Supplementary Note: Stepwise mutation of a two-helix minibinder against an SMP-30/gluconolactonase/LRE-like region domain-containing protein

A tryptophan on the target, with an arginine next to it in sequence, gave one end of this site its character: a broad aromatic surface beside a positive charge. The target was an SMP-30/gluconolactonase/LRE-like region domain-containing protein from a Euryarchaeota archaeon, and the binder was a 77-residue minibinder. All structures were predicted, and each mutation's effect was judged by comparing how a structure prediction model rated the interfaces; nothing was measured.

Target sequence: MQELGFNPVRVDKGDSLSVIVGSMGEIMKVDSEGRTVGNFSVPFPSQPTYGTICSGKWIGAWVDRGFKKACMGAIPLDGELDFGRGRDFLRTMGSSASDVLPDSCLWTRDIEGEPMGLTSNGGEITFGVLNTGIYRVDGGANEIWRSPYPQWPELQDFSNVDSIIDMVHTPDGIAIWSESGGVSLVSEDKGAVLRSEVLKLPERVIGVRFDESIGWMLMMSGRYAAMMKEIGSEPWIINLPGPMMDCVNAGDGNWKWTGWRHDGIMEGGSPRILEREDIGVSIIGDRVLTNSGRWRGHAFTE

Starting binder sequence: VSIDEIDYLLDRLENLAREIERLLEEFEDLMENDGDDDSEAFKDFRARSFKEFFKLFEEMESLFEMLMKALRELIEE

A model of the two together, with the target as the first chain:
């Protein structure tokens, strides 16, 4: 139970089951208490860049530029996970390597471009394709709507649009966040742009979290995070010893987080930080999953 | 400068090394398949791979600079 046998990089959280994702494409089911369910598998020999839980399925998005492969697939969570083809097999396929599908999928969908963001409202899936569009599909991958890829003219990547790093359902619509601090709020029903802004941030954004009672946490690549009550508010920059990797509502309307060599909480309107000896990847229940695949306590729990 | 700062920088470098190793493997496979397809998606994948290399080189330069500065301060203390 203690070690996973692989190096986790994130957890795609669901209501009852979540999926731990490893650096080499490993996936493993875990419950809300941090108990692993079954063995891990490697459905495809590259790390899925995005994943979300939708209607008892884990929806993964893969891009492997070496084999000209970009796809999305749905893996049911109610059965055993099976291993897919290894990278050596793909190397024997020549131009046919792009036809190799992730294992265990109920459906797959080829993507004509690089997937950018992936989220679910529990029944439908929203994802992006770099410089192509935003797409809403049902649980069987049938298109519901599409809209243009977000444009943030103030951002510096002048030959390319900025990369989406995360998408989040909110009461006001779908918030689409970019690496360089862009945000586009789009409507649930058509993907129409409701609001678009560019934040001046000290570092690249690597992830976001939203909680209806707290607001936003923007996790950045180095030594900063940013809090804001709502899109359009002035961000409050938090100095950190290293990157924040995950945060949750501590149960009291305050953020609790884990990251590189530190854990933190908001207490009395201010961040409190304690050292940890390792790198926290995700908070699940009262436990921290570390990048070595071990479970530890959070410094501020208990 | 403290030992904890050096430990953090070493952790960042170790993670960067794993990312570089993964990206080099992807790049090698890309180069093996480069002449097979001129589609717009493939041209985009090549550009994206190069962009990821630039990000890693920028991060590596920054981490080395910070580590060298921290080590100099530790020695001079």
């Amino acid at each position: 139970m203690q070690e996973l046998g692989f190096n986790p990089v994130r957890v795609d959280k669901g209501d009852s089951l979540s999926v731990i994702v490893g650096s080499m494409g490993e996936i493993m089911k875990v419950d809300s208490e941090g108990r692993t369910v079954g063995n891990f598998s490697v459905p495809f020999p590259s790390q899925p860049t995005y994943g979300t839980i939708c209607s008892g399925k884990w929806i993964g998005a893969w891009v492997d530029r070496g084999f000209k492969k970009a796809c999305m697939g749905a893996i049911p969570l109610d059965g055993e996970l099976d291993f897919g083809r290894g990278r050596d097999f793909l190397r024997t396929m020549g131009s046919s390597a792009s036809d190799v599908l992730p294992d265990s999928c109920l459906w797959t969908r080829d993507i004509e471009g690089e997937p950018m963001g992936l989220t679910s409202n529990g029944g439908e899936i929203t994802f992006g394709v770099l410089n192509t569009g935003i797409y809403r599909v049902d649980g069987g991958a049938n298109e519901i709507w599409r809209s243009p890829y977000p444009q943030w003219p103030e951002l510096q990547d002048f030959s390319n649009v900025d990369s989406i790093i995360d998408m989040v359902h909110t009461p006001d619509g779908i918030a689409i966040w970019s690496e360089s601090g862009g945000v586009s709020l789009v409507s649930e029903d058509k993907g129409a742009v409701l609001r678009s802004e560019v934040l001046k941030l000290p570092e690249r954004v690597i992830g976001v979290r939203f909680d209806e009672s707290i607001g936003w946490m923007l996790m950045m690549s180095g030594r900063y995070a940013a809090m804001m009550k709502e899109i359009g508010s002035e961000p409050w920059i938090i100095n950190l010893p290293g990157p924040m990797m995950d945060c949750v509502n501590a149960g009291d309307g305050n953020w609790k987080w884990t990251g590189w060599r530190h854990d933190g909480i908001m207490e009395g309107g201010s961040p409190r930080i304690l050292e940890r000896e390792d790198i926290g990847v995700s908070i699940i229940g009262d436990r921290v999953l570390t990048n070595s695949g071990r479970w530890r306590g959070h410094a501020f729990t208990e | 400068v403290s030992i904890d700062e050096i430990d953090y920088l070493l952790d960042r470098l170790e993670n960067l090394a794993r990312e570089i190793e993964r990206l080099l493997e992807e790049f090698e496979d890309l180069m093996e398949n480069d002449g097979d397809d001129d589609s717009e998606a493939f041209k985009d994948f090549r550009a994206r791979s190069f962009k990821e290399f630039f990000k890693l080189f920028e991060e590596m330069e920054s981490l080395f600079e910070m580590l060298m500065k921290a080590l100099r301060e530790l020695i001079e203390e």

The tryptophan is W260 and its neighbor is R261. In the starting model, binder residues Y8, D11, R12 and N15, all on helix 1, lay against W260, and D11 also formed a salt bridge with R261. Further along helix 1, E25, E26 and D29 faced a basic patch of target residues R65, R87 and R91. The loop and the start of helix 2 placed F42 and F45 by target K68, and R48, K51, K55 and E58 paired with target charges E114, D157, E179 and R204. Each step below altered the running best, which at first was this starting design.

Step 1 made the mutation D37→T in the loop between the helices, and it was strongly disfavored by the calculation. D37 had only grazed target K68, and with T37 the model no longer placed the binder with confidence. A likely reason is the loss of a negative charge near a lysine, although so slight a contact hardly accounts for so large a drop. The starting design was kept.

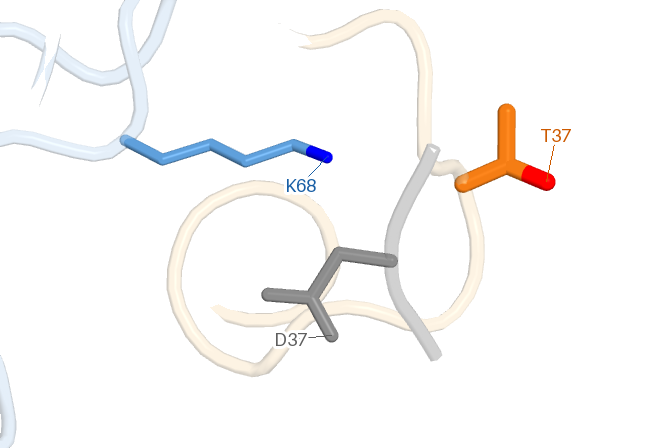
Close-up of D37→T near target K68, with the old side chain in gray, the new one in orange and the target in blue, the variant being laid onto the earlier pose. Throughout, dashed lines are the polar contacts of just the one model drawn; the text counts only contacts that most of the models share.

Step 2 combined R12→K and E25→Q on helix 1 with K51→L on helix 2. The set was strongly disfavored. In the running best, R12 lay against W260, E25 formed salt bridges with target R87 and R91, and K51 formed one with target D157. Glutamine and leucine carry no charge, so both sets of salt bridges would be expected to go, but the binding pose became uncertain and the three effects cannot be separated. The starting design stayed in place.

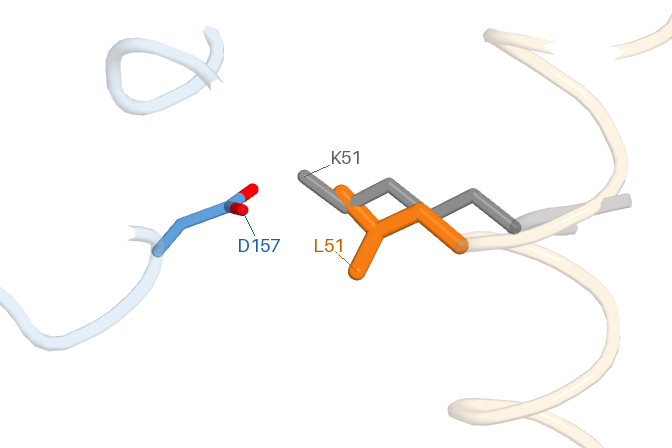
Close-up of K51→L near target D157, with the variant laid onto the earlier pose.

Step 3 tested F45→R at the start of helix 2, a change strongly disfavored by the calculation. F45 had rested among target V63, R65, K68, K69, G113 and E114, one of the widest contacts in the interface. The variant gave no dependable pose. Arginine probably suited this spot poorly because it brought a positive charge among R65, K68 and K69. The mutation was not carried forward.

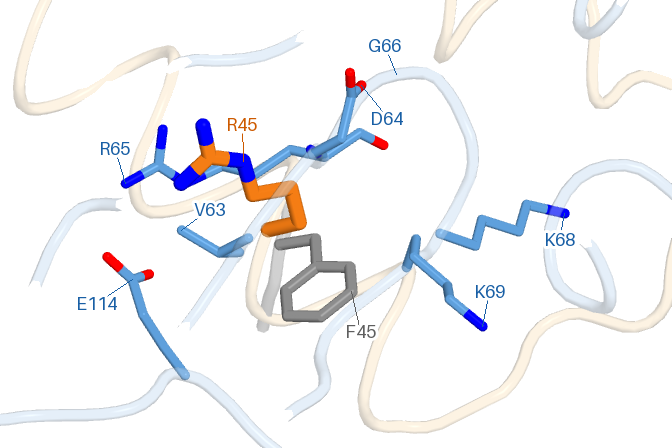
Close-up of F45→R among target V63, D64, R65, G66, K68, K69 and E114, with the variant laid onto the earlier pose.

Step 4 was Y8→F, near the start of helix 1, and the calculation strongly disfavored it. Y8 had sat against target G242, P243 and W260. Phenylalanine keeps the aromatic ring and loses only the hydroxyl, for which no hydrogen bond had been modelled. The contacts therefore do not explain the result, and the variant's own placement was too uncertain to help. The running best was unchanged.

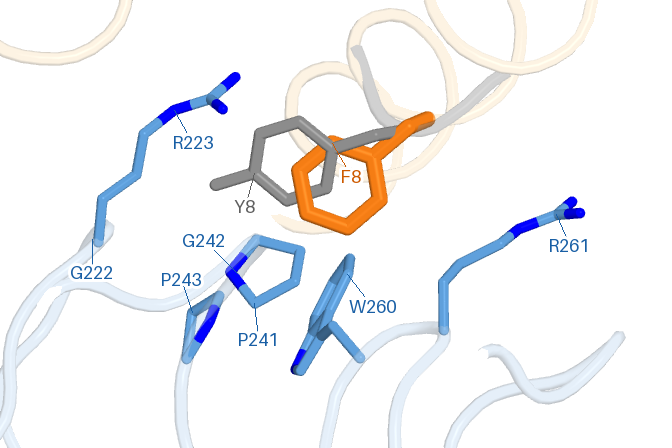
Close-up of Y8→F near target G222, R223, P241, G242, P243, W260 and R261, with the variant laid onto the earlier pose.

Step 5 returned to that position with Y8→L, joined by K51→N and E58→Q on helix 2. Together they were disfavored, plainly but less severely than the previous mutation. The last two replaced charged residues that had formed salt bridges with target D157 and R204, and leucine gave up the aromatic ring facing W260. Lost charge pairing may have contributed, but no reliable pose was returned and no single mutation can be blamed. The starting design remained the reference.

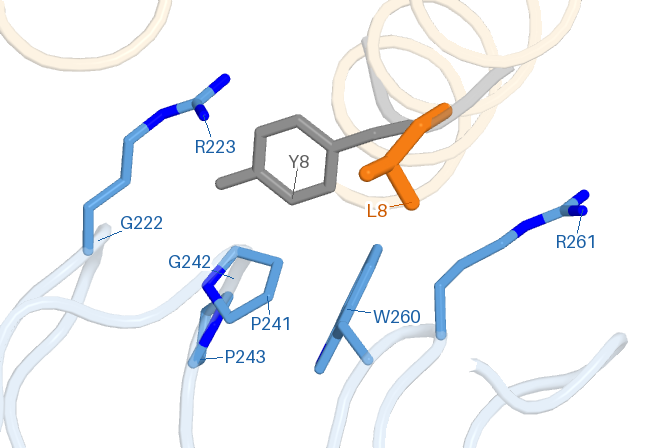
Close-up of Y8→L near target G222, R223, P241, G242, P243, W260 and R261, with the variant laid onto the earlier pose.

Step 6 made D36→E in the loop, which was neither favored nor disfavored by the calculation. Neither side chain had a steady contact with the target, and the negative charge was retained, so a neutral result is unsurprising. The one change noted elsewhere was binder K55 coming close to target R204, a pairing of like charges. The mutation was not kept.

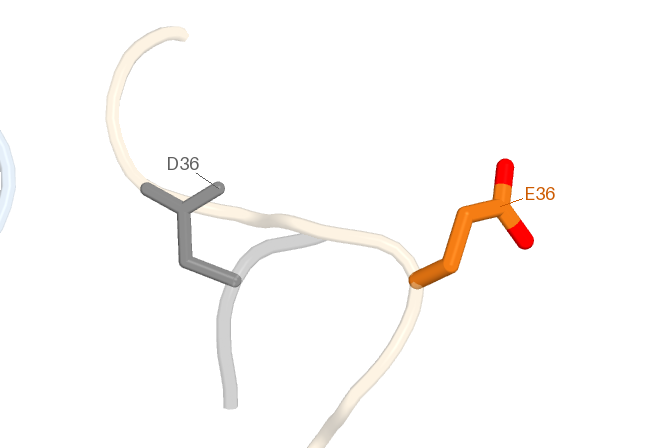
Close-up of D36→E, with the old binder laid onto the new pose and no target residue near enough to be drawn.

Step 7 joined Y8→M and D11→F on helix 1 with F42→Q in the loop, and the calculation was indifferent to the set. M8 kept W260 and exchanged G242 and P243 for R261. F11 still reached W260 and I279 and touched R261, but could not form the salt bridge that D11 had made. Q42 stayed against K68. Elsewhere, binder D7 gained a salt bridge with R261, and D34 and D38 gained salt bridges with K68, while R48 lost its hydrogen bond to target S163. These gains and losses may have offset one another. The starting design was retained.

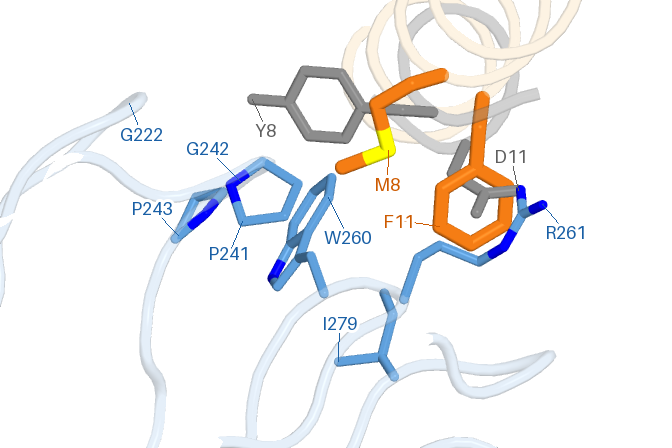
Close-up of Y8→M and D11→F near target G222, P241, G242, P243, W260, R261 and I279.

Step 8 was K55→R on helix 2, and again the calculation showed no real preference. K55 had formed a salt bridge with target E179 while lying against R204. R55 stayed by R204, where the like charges were close, and the bridge to E179 was gone, as was the one between binder E58 and R204. Against this, E25 gained contact with target R91. The contacts looked poorer on balance, so they do not fully explain the neutral outcome. Lysine was kept.

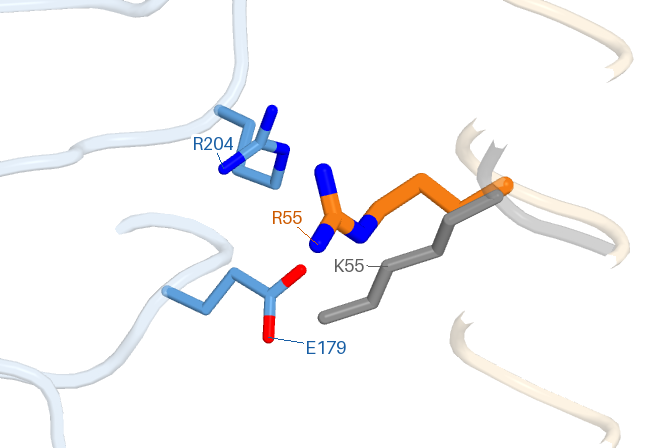
Close-up of K55→R near target E179 and R204.

Step 9 changed D29→N on helix 1, and the outcome was level with the running best. D29 had touched target G66 and F67 and formed salt bridges with R87 and R91. N29, being uncharged, kept the first pair of contacts and lost the bridges. New contacts from E25 to R91 and from L30 to G66 may have compensated, although E26 lost its hydrogen bond to the backbone of R65. The aspartate was retained.

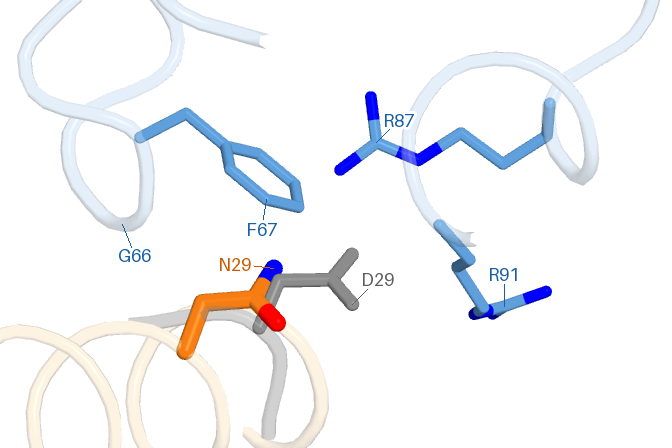
Close-up of D29→N near target G66, F67, R87 and R91.

Step 10 shortened a neighboring acid, E26→D on helix 1, and was disfavored by the calculation. E26 had formed a salt bridge with target R65 and hydrogen-bonded to its backbone, despite lying near the like charge of D64. Aspartate has the same charge on a shorter side chain, so reach is the likely problem, though the new pose was too unsure to confirm it. Glutamate stayed.

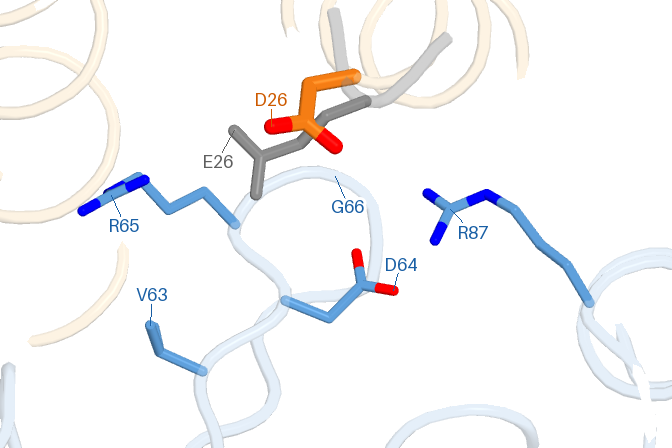
Close-up of E26→D near target V63, D64, R65, G66 and R87.

Step 11 brought together R22→Q on helix 1, F42→L in the loop and E52→S on helix 2, a combination strongly disfavored by the calculation. F42 had lain against K68, whereas R22 and E52 had made only marginal contact with target S23 and R65. Two charges and an aromatic ring were removed at once, the modelled pose lost its certainty, and the cause cannot be assigned. The running best did not change.

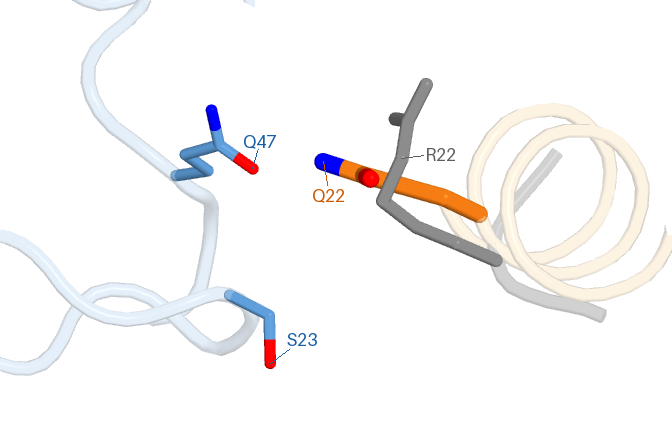
Close-up of R22→Q near target S23 and Q47, with the variant laid onto the earlier pose.

Step 12 set E26→N on helix 1 beside R48→H and S49→G on helix 2. This set too was strongly disfavored. Asparagine could not replace the salt bridge from E26 to R65. R48 had bridged to target E114, hydrogen-bonded to S163 and rested against R65, E114 and L130, and histidine is smaller and less reliably charged. S49 had only brushed R65. Losing charge pairs at both 26 and 48 is a plausible cause, but the mutations were not separated and no trustworthy pose emerged. All three were dropped.

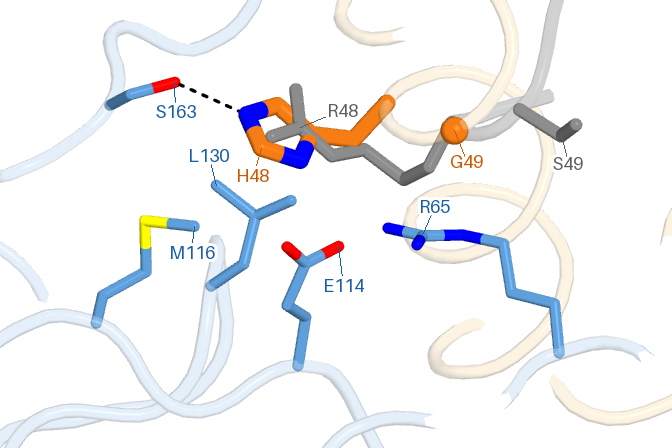
Close-up of R48→H and S49→G near target R65, E114, M116, L130 and S163.

Step 13 made E52→G alone on helix 2, and it was strongly disfavored. E52 had touched R65 only lightly, so the contacts say little. Glycine is known to loosen helices, which may matter more here than the lost side chain. The variant was not placed confidently, and the starting design continued as the running best.

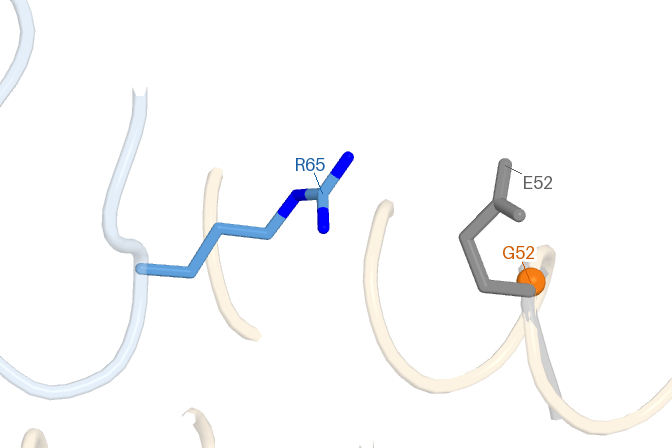
Close-up of E52→G near target R65, with the variant laid onto the earlier pose.

Step 14 came back to helix 1 with Y8→N, and this mutation was favored by the calculation. N8 gave up the tyrosine's contacts with G242 and P243, hydrogen-bonded to the backbone of W260 and lay against R261. The salt bridge between binder E5 and target R223 was lost. The new polar contact is a reasonable explanation for the gain. N8 was carried forward, making this the new running best.

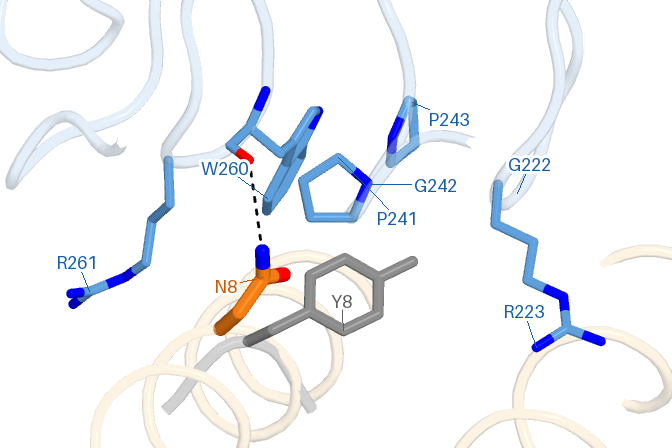
Close-up of Y8→N near target G222, R223, P241, G242, P243, W260 and R261.

Step 15 added E5→Q, R12→F and N15→M, all on helix 1, to the N8 design. The set was strongly favored, and the modelled pose shifted. Q5 met target R261 and E277, where E5 had held no steady contact. R12 had lain against P243 and W260; F12 covered W260, I279 and N291. N15 had touched W260, while M15 moved to N7, V9 and S23. N8 now hydrogen-bonded to the backbone of E277, and D11 lost its contacts with W260 and R261. Greater nonpolar surface at 12 and 15 probably helped, but the shares of the three mutations are unknown. All were carried forward.

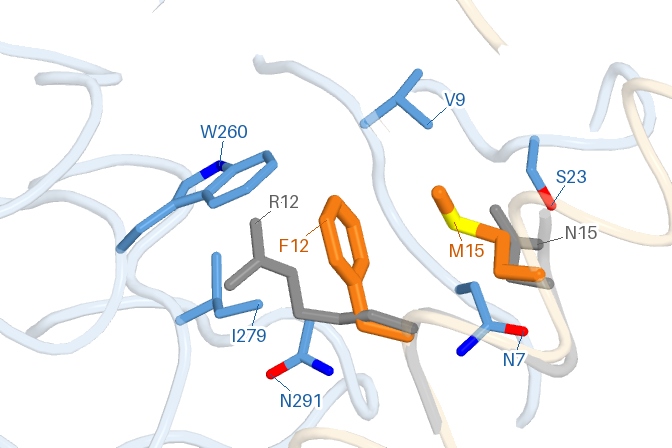
Close-up of R12→F and N15→M near target N7, V9, S23, W260, I279 and N291, with the old binder laid onto the new pose.

Step 16 changed D11→N on helix 1 in this shifted pose, and it was favored. D11 had been left with only slight contact to target N291 and S292, whereas N11 hydrogen-bonded to N7. Elsewhere, E19 gained a hydrogen bond to Q47, and R22 gained one to the backbone of P45. A neutral polar side chain appears to suit this polar surroundings better than a charge with no partner. The mutation was kept.

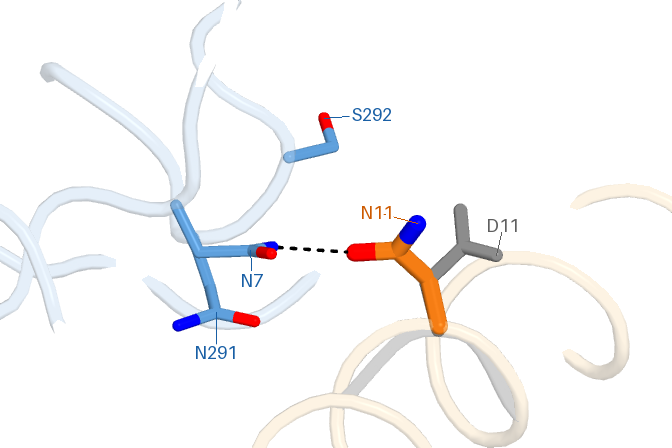
Close-up of D11→N near target N7, N291 and S292.

The overall best was therefore the design from step 16, which carries E5→Q, Y8→N, D11→N, R12→F and N15→M and was strongly favored over the starting design.

Final binder sequence: VSIDQIDNLLNFLEMLAREIERLLEEFEDLMENDGDDDSEAFKDFRARSFKEFFKLFEEMESLFEMLMKALRELIEE

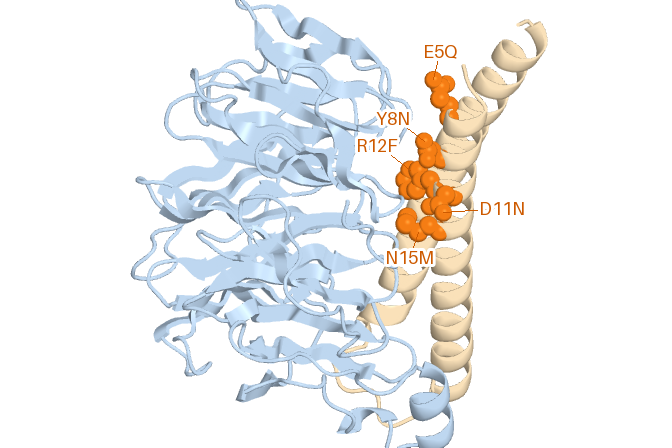
The whole final complex, with the target in pale blue, the binder in pale orange and the side chains that differ from the start as orange spheres.

Taken together, the predictions favor a binder that treats this target as three regions. Around W260, they favor nonpolar side chains: F12 lies on the tryptophan, S62, L63 and M66 of helix 2 also reach it, and M15 fills the nearby surface of N7, V9 and S23. The support for F12 and M15 comes from a combined step. At position 8, asparagine was favored, phenylalanine alone was strongly disfavored, and leucine and methionine were tested only in company; at position 11, asparagine was favored once the pose had shifted.

Along the basic patch, the predictions favor acids. E26 needs both its charge and its length for R65, since aspartate was disfavored. E25 and D29 pair with R87 and R91, but D29→N was neutral, so that charge seems less critical. By K68, F45 should stay aromatic and uncharged, or at least not become arginine; F42 is less certain, as glutamine was tolerated in one set and leucine appeared in a failing one.

On helix 2, R48 suits E114 and S163, K51 and K55 suit E179, and E58 suits R204, though K55→R made no difference and the others were changed only in combinations. The predictions advise against glycine at 52 and threonine at 37, even though those positions touch the target very little.